# Side-chain edits in a minibinder for a stress-response A/B barrel protein

Our target was the stress-response A/B barrel domain-containing protein from leotiomyceta.

Target sequence: MTVTHVVQFQFKPGSNSETYQGLVDKMLALKETCLHPETGTPYIQSCAGGRDNSVQGLHDGMTHVFIVTFLSAEDRDYYALHDPVHLEFVDWSESVVSKVQAIDFISGVFDE

Starting binder sequence: SKKFKKLVKMYQKIMRMLRKMAEKFKGMGNKKMLKKVKKLMKAVQEIMYMIVMADRRWKRKHRGGNKKLRFF

The predicted pose of the binder on its target:
């Protein structure tokens, strides 16, 4: 079952376009650089993102969002908890972001 | 730290080399060597995990001591 991981970022005050681009480049590169421990090949199905352009003012200070998909919950769990390439990105991101929000879902599943 | 980040980058380079070797042995039909290369890749991933987590735990202790490791 495909798992969709939605992550949003708010940058620290005083951030500039070079900082935004640095995070964007690193996030998008994860699709190629995160490798499955059993196969040694990329396991992220898709990774896309963008800058908020909503008009309702409901972004809560988040400016950038990425949508990452996995073919299984096992692959998502490895990415989130064990993948050292992703975990290094998480650690680095603390230097540039002030807030992170993430939720995961399987399409069509609204209950437990 | 800078030393941990440099070490992780070195293992990432090793992982890329091992992936190229695995592709070569797969194309040759050399199942024995392919299995050995895949075991090395798994070991390198475990080493990189330990290094990254050690660096993250060290930072948590020296930045406030009360914050949990973040995962997303």
């Amino acid at each position: 079952m495909t798992v969709t991981h939605v992550v949003q970022f708010q940058f620290k005050p005083g951030s500039n376009s070079e900082t935004y681009q640095g995070l964007v480049d690193k996030m998008l590169a994860l699709k190629e650089t995160c490798l499955h421990p059993e196969t040694g090949t990329p396991y992220i199905q898709s990774c896309a993102g963008g800058r908020d352009n909503s008009v309702q003012g409901l972004h809560d200070g988040m400016t950038h969002v990425f949508i990452v998909t996995f073919l299984s919950a096992e692959d998502r769990d490895y990415y989130a908890l064990h993948d050292p390439v992703h975990l290094e990105f998480v650690d680095w991101s603390e230097s540039v972001v002030s807030k992170v929000q993430a939720i995961d879902f399987i399409s069509g599943v609204f209950d437990e | 730290s800078k030393k941990f980040k440099k070490l992780v980058k070195m293992y990432q380079k090793i992982m890329r080399m091992l992936r190229k070797m695995a592709e070569k042995f797969k194309g040759m039909g050399n199942k024995k060597m392919l299995k050995k290369v895949k075991k090395l890749m798994k070991a390198v991933q475990e080493i990189m995990y330990m290094i990254v987590m050690a660096d993250r735990r060290w930072k948590r202790k020296h930045r406030g001591g009360n914050k949990k490791l973040r995962f997303f």

All structures and all shifts in binding were computed predictions, and none was checked by experiment.

## The tail and the two helices

We began with F72M, and computed binding went down sharply. Phe72, at the tip of the binder's tail, had nestled against the target's Val7, Phe9, Val90 and Val100, while its backbone hydrogen-bonded to target His5. With methionine, the binder could not be placed reliably. Both side chains are hydrophobic, so this patch may have needed the shape of a broad, rigid ring.

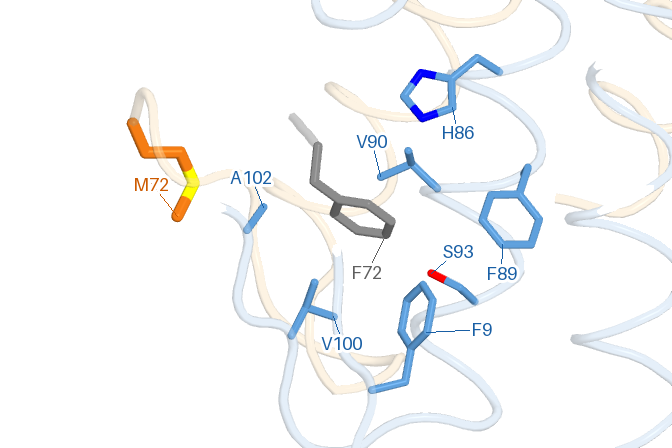
F72M laid onto the earlier pose, with the old side chain gray, the new one orange and target residues, including Phe9, Val90 and Val100, blue. Here and below, any dashes link polar atoms that lie close in one sampled model; the text follows the consensus of the predictions, so the two can differ.

The second trial, K5E, ranked far worse than the starting design. Lys5, on the binder's first helix, had only grazed target Glu88, and the variant had no dependable binding position. Repulsion between two glutamates was a possibility, but so faint a contact hardly explained so large a loss.

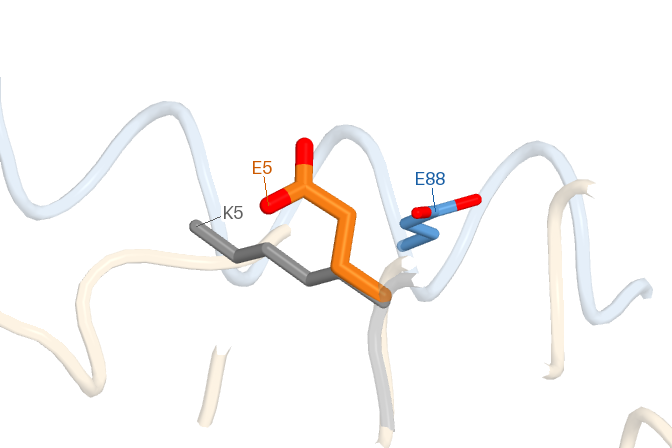
K5E laid onto the earlier pose, beside target Glu88.

On the second helix came Q45T, which ranked far better and became the incumbent. Gln45 had hydrogen-bonded to the target's Tyr78 and to the backbone of its Leu35. Threonine gave up both bonds and rested against target Pro37 and Pro84. Meanwhile, binder Phe4 gained contact with target Glu88, and binder Val8 with target Val85. A short, branched side chain plausibly suited the proline rings and let the first helix settle in. Notice that a design could lose hydrogen bonds and still improve.

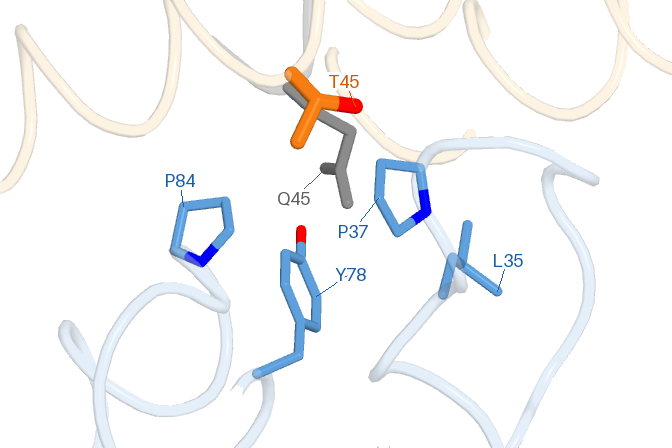
Q45T among target Leu35, Pro37, Tyr78 and Pro84.

## Around the target's loop and neighboring helix

With Thr45 carried forward, R19H left computed binding about where it was. The binder's arginine had leaned on target Thr41. Histidine kept that contact and added a hydrogen bond to the backbone of target Thr39. The extra bond brought no evident benefit, perhaps because water served that backbone equally well, and Arg19 stayed.

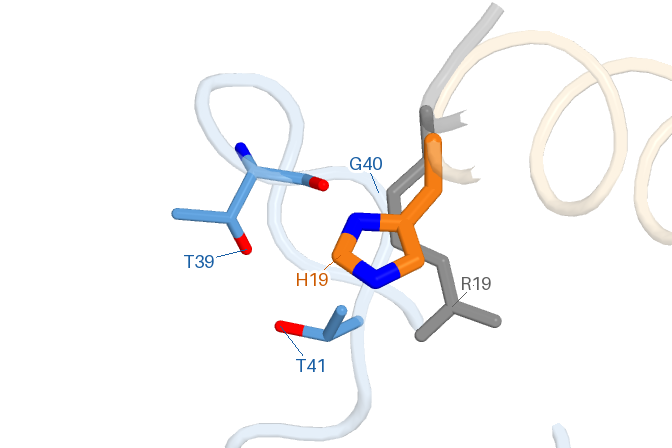
R19H next to target Thr39, Gly40 and Thr41.

The pair K42D+R56K was expected to be a much weaker binder than the incumbent. Binder Lys42 had formed a salt bridge with target Glu38, and binder Arg56 had lain against target Asp91. No trustworthy complex emerged for the variant. Putting an acid opposite Glu38 was the natural suspect, since the other edit preserved its charge, but neither was tried alone.

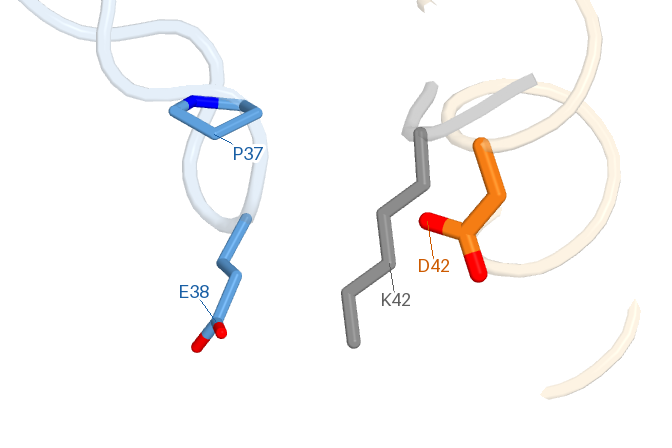
K42D superimposed on the earlier pose, near target Pro37 and Glu38.

Next, M15A+F72I ranked far worse. In the incumbent, Met15 had touched target Leu35, and Phe72 had covered target Phe9, Val90 and Val100. The variant's placement was too uncertain to read new contacts. Both edits removed hydrophobic bulk, and although the result agreed with a need for the tail's ring, either could have caused it.

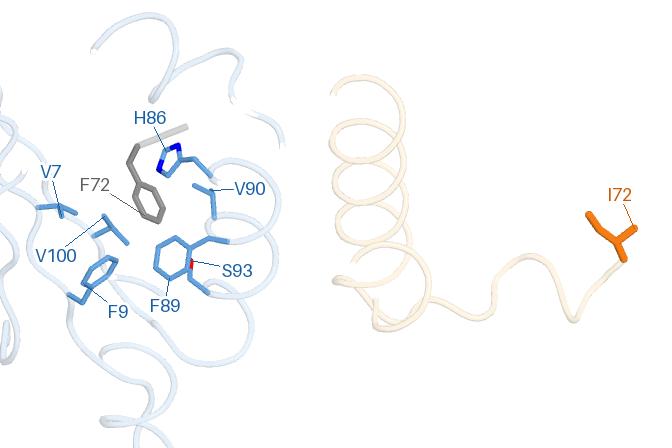
F72I laid onto the earlier pose, with target residues including Val7, Phe9, Val90 and Val100.

F4Y ranked about level with the incumbent and was not kept. Tyrosine lay against target Glu88 just as the binder's phenylalanine had, so the added hydroxyl apparently made little difference.

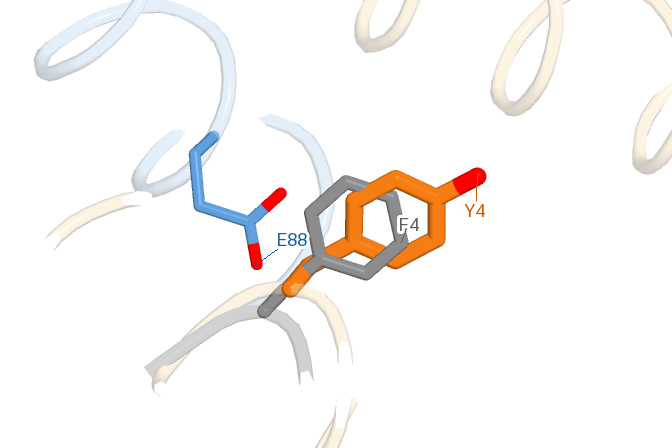
F4Y alongside target Glu88.

With M48A, computed binding was essentially unchanged. Alanine on the second helix still reached target Pro84, as methionine had, and binder Gln12 picked up a contact with target Val85. The long side chain seemed dispensable, but trimming it offered no gain, so Met48 remained.

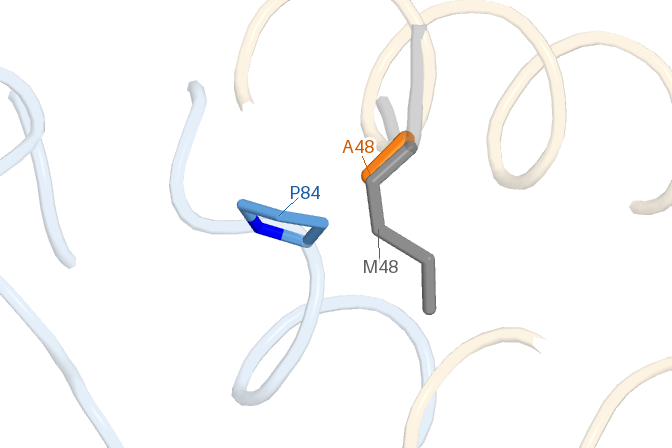
M48A beside target Pro84.

Then came K42Y+V52K, and computed binding fell steeply. Tyrosine removed the charge that had paired binder Lys42 with target Glu38, while lysine put a charge where binder Val52 had met target Leu87. The variant found no convincing place on the target. Both edits looked chemically costly, and this trial could not separate them.

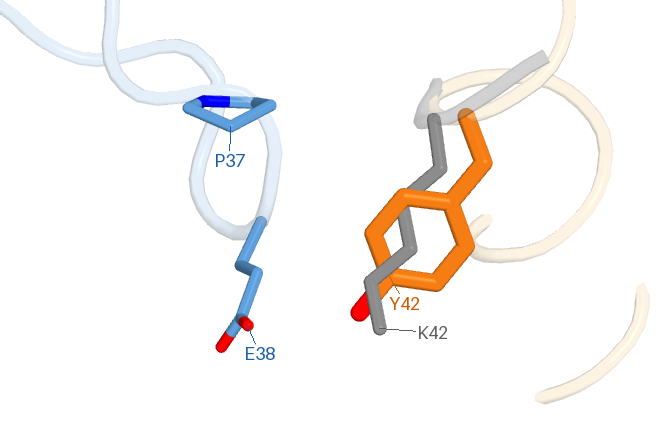
K42Y overlaid on the earlier pose, by target Pro37 and Glu38.

## Along the target's helical face

F71K ranked worse than the incumbent. In the binder's tail, Phe71 had rested on target Leu81 and Leu87, whereas lysine held no lasting contact, presumably because leucines offer a charged group so little. The effects also spread. Binder Phe72 lost its backbone hydrogen bond to target His5, and binder Tyr11 came off target Pro84. Binder Val52 now reached that proline, but binder Asp55 came near the similarly charged target Glu88.

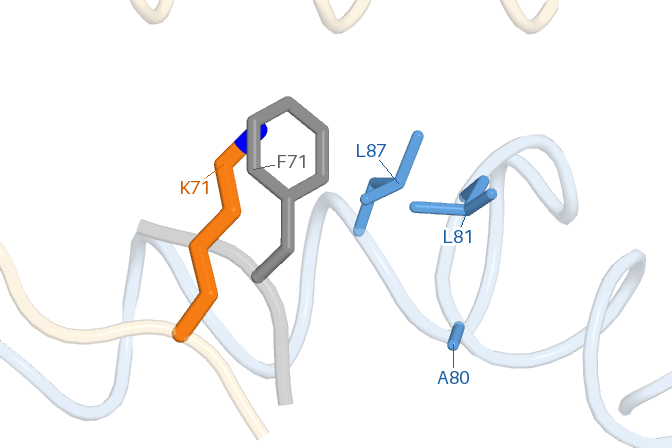
F71K with target Ala80, Leu81 and Leu87.

For K5E+D55H, computed binding went up, and both edits joined Thr45 in the incumbent. Binder Lys5 had lacked a steady partner, while Glu5 formed a salt bridge with target Lys26. Binder Asp55 had sat close to another acid, target Asp91, and histidine replaced that pairing with a hydrogen bond. Nearby, binder Arg56 gained a salt bridge to target Glu94, and binder Lys59 settled against Asp91.

Recall that K5E alone had ranked far worse in the starting design. His55 may have outweighed its cost, or Thr45 may have changed its surroundings. We could credit only the pair.

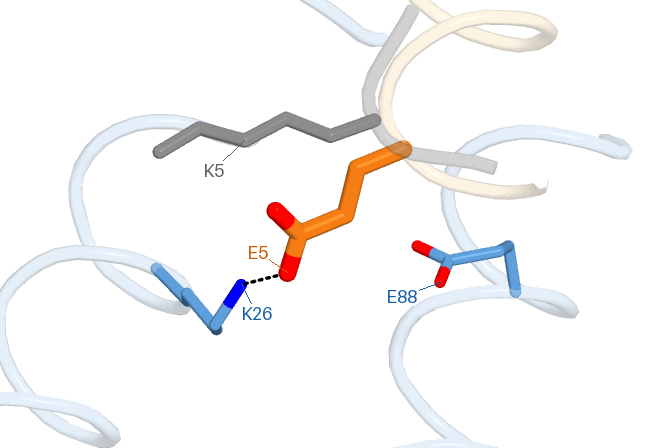
K5E with target Lys26 and Glu88.

V52R was expected to be a far weaker binder than this new incumbent. Valine on the second helix had fitted against target Leu87 and Glu88; with arginine, no reliable bound arrangement appeared. This time the position was edited alone, suggesting that a long, charged side chain was a poor substitute for a compact, nonpolar one.

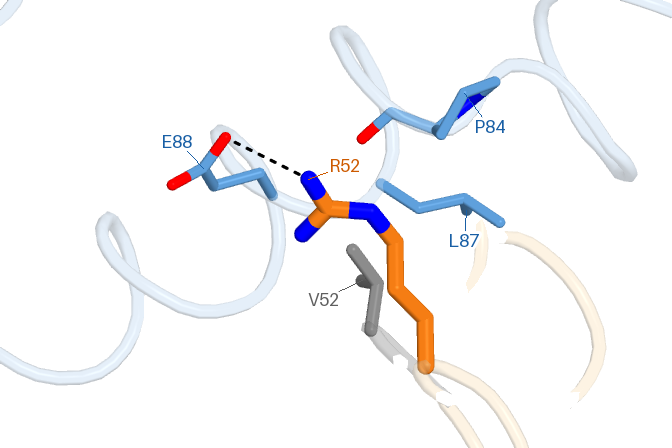
V52R laid onto the earlier pose, facing target Pro84, Leu87 and Glu88.

Back on the first helix, F4L ranked better and was carried forward. By now Phe4 only brushed target Glu88, and leucine made fuller contact with it, although binder Lys59 stopped packing against target Asp91. The smaller aliphatic side chain may have fitted the glutamate's carbon stem more comfortably than a ring did.

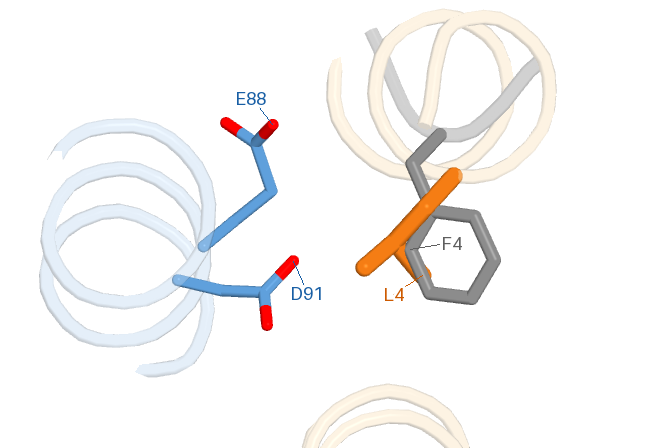
F4L near target Glu88 and Asp91.

## The rim and the middle of the interface

R19Q+M48H sent computed binding far below that of the Leu4 incumbent. Binder Arg19 had lain across target Gly40 and Thr41, but glutamine touched target Leu35 instead. His48 kept methionine's contact with target Pro84. Elsewhere, binder Lys42 gained a salt bridge to target Glu38, and binder Gln12 and Val52 gained contacts with target Glu88. However, binder Leu4 and Glu5 drew away from Glu88, and the bridge to target Lys26 broke. The binder seemed to have shifted at the expense of the start of its first helix, though we could not tell which edit was responsible.

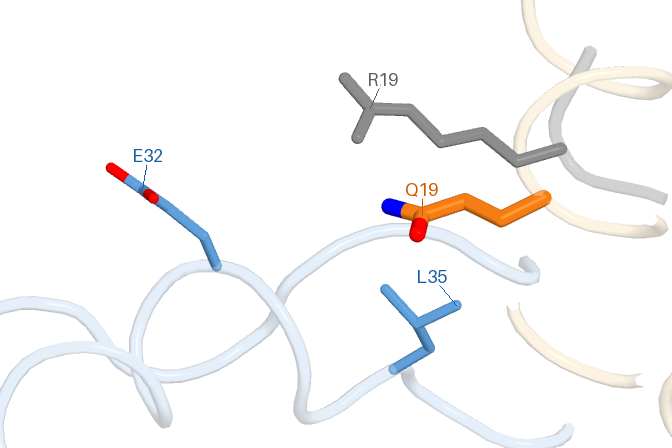
R19Q near target Glu32 and Leu35, with the old binder laid onto the new pose.

The single edit R19Y ranked far worse. Arginine's contacts with target Gly40 and Thr41 gave way to a complex too uncertain to interpret. Histidine had been tolerated here earlier, so lost charge alone was an unlikely explanation. Tyrosine's larger ring may have crowded the target's loop.

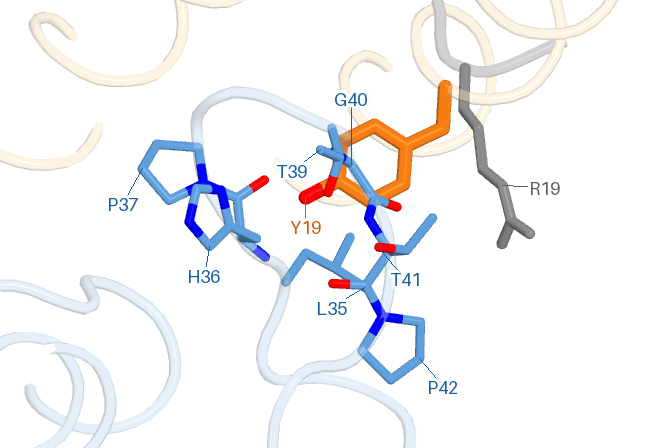
R19Y superimposed on the earlier pose, with target residues including Leu35, Thr39, Gly40 and Thr41.

With V52D+R70F, the prediction was a much weaker binder. Binder Val52 had contacted target Leu87, and Arg70 in the tail had hydrogen-bonded to the backbone of target Val100. The variant had no well-defined position. Burying an acid against leucine is generally costly, and a phenylalanine side chain cannot donate arginine's hydrogen bonds, so both edits may have contributed.

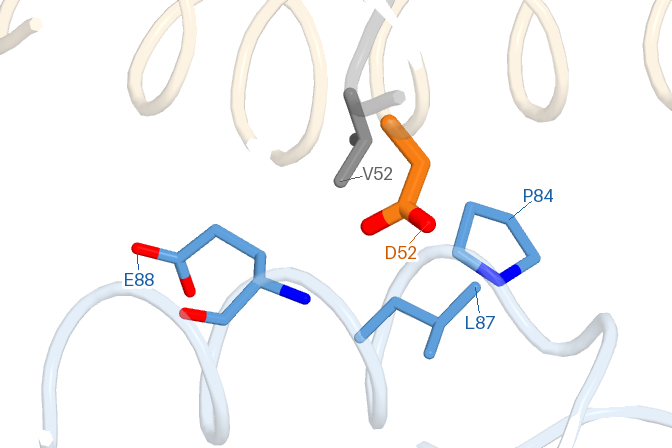
V52D overlaid on the earlier pose, opposite target Pro84, Leu87 and Glu88.

Computed binding went down with R56Y. On the second helix, arginine had lain along target Asp91, whereas tyrosine only skimmed that residue and target Glu94. Binder Lys42 gained a backbone hydrogen bond with target Pro37, and binder Phe72 reached target Phe89, but these evidently did not compensate. The acidic patch probably preferred a flexible, positive side chain.

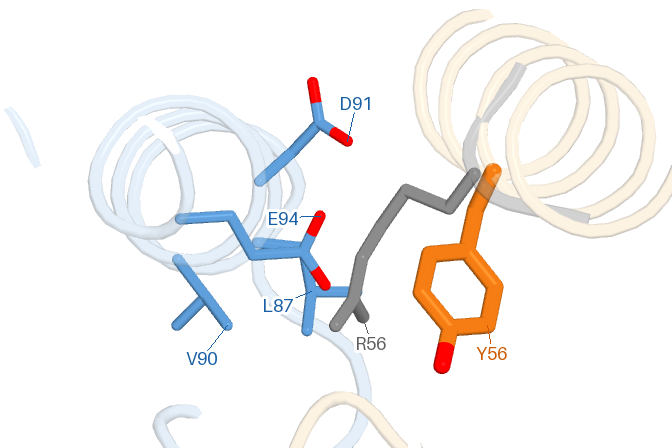
R56Y among target Leu87, Val90, Asp91 and Glu94.

L4W ranked worse than the incumbent. Tryptophan still met target Glu88, as leucine had, but binder Gln12 left target Val85, and binder Lys59 traded its hydrogen bond to the backbone of target Asp91 for packing contact. Binder Val52 gained contact with Glu88 and binder Glu5 moved clear of it, without rescuing the result. The bulky ring may have nudged the helices out of their closer fit.

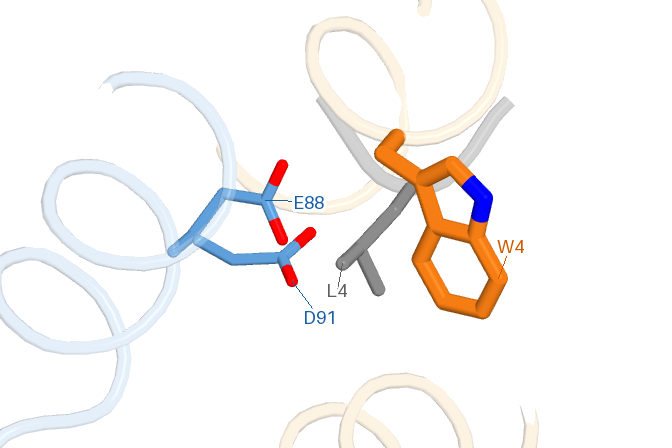
L4W beside target Glu88 and Asp91.

## The interface as a whole

The best design overall carried F4L+K5E+Q45T+D55H. It ranked far better than the start, and its interface was predicted with confidence.

Final binder sequence: SKKLEKLVKMYQKIMRMLRKMAEKFKGMGNKKMLKKVKKLMKAVTEIMYMIVMAHRRWKRKHRGGNKKLRFF

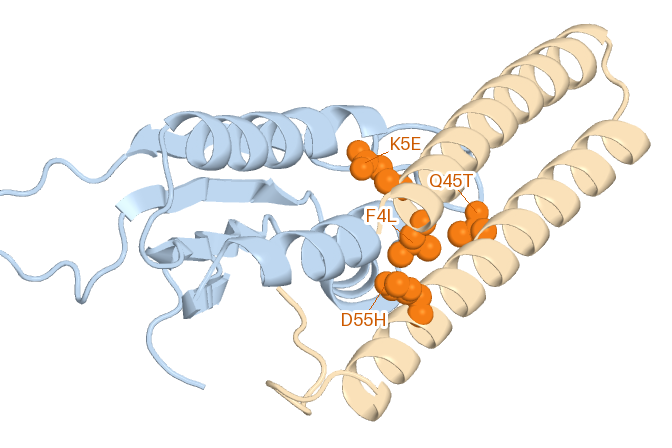
The whole final complex, with the target pale blue, the binder pale orange and the side chains that differ from the start as orange spheres.

So what did this target want from a binder? In the tail, the predictions favored two phenylalanines: Phe71 against target Leu81 and Leu87, and Phe72 against target Phe9, Val90 and Val100. Along the helices they favored compact side chains, with binder Thr45 against target Pro37 and Pro84, Val52 on target Leu87, and Leu4 on target Glu88.

Facing the target's acidic Asp91 and Glu94, the preferred design offered hydrogen bonding and positive charge through His55, Arg56 and Lys59. Its Glu5 paired with target Lys26, but was favored only in the company of His55 and Thr45. There was some freedom at binder position 48, which accepted alanine, and at 19, which accepted histidine.

The predictions argued against replacing either tail phenylalanine, placing a charge at binder position 52, or introducing tryptophan at 4 or tyrosine at 19 or 56. More tentatively, since that evidence came only from paired edits, they favored keeping binder Lys42 opposite target Glu38.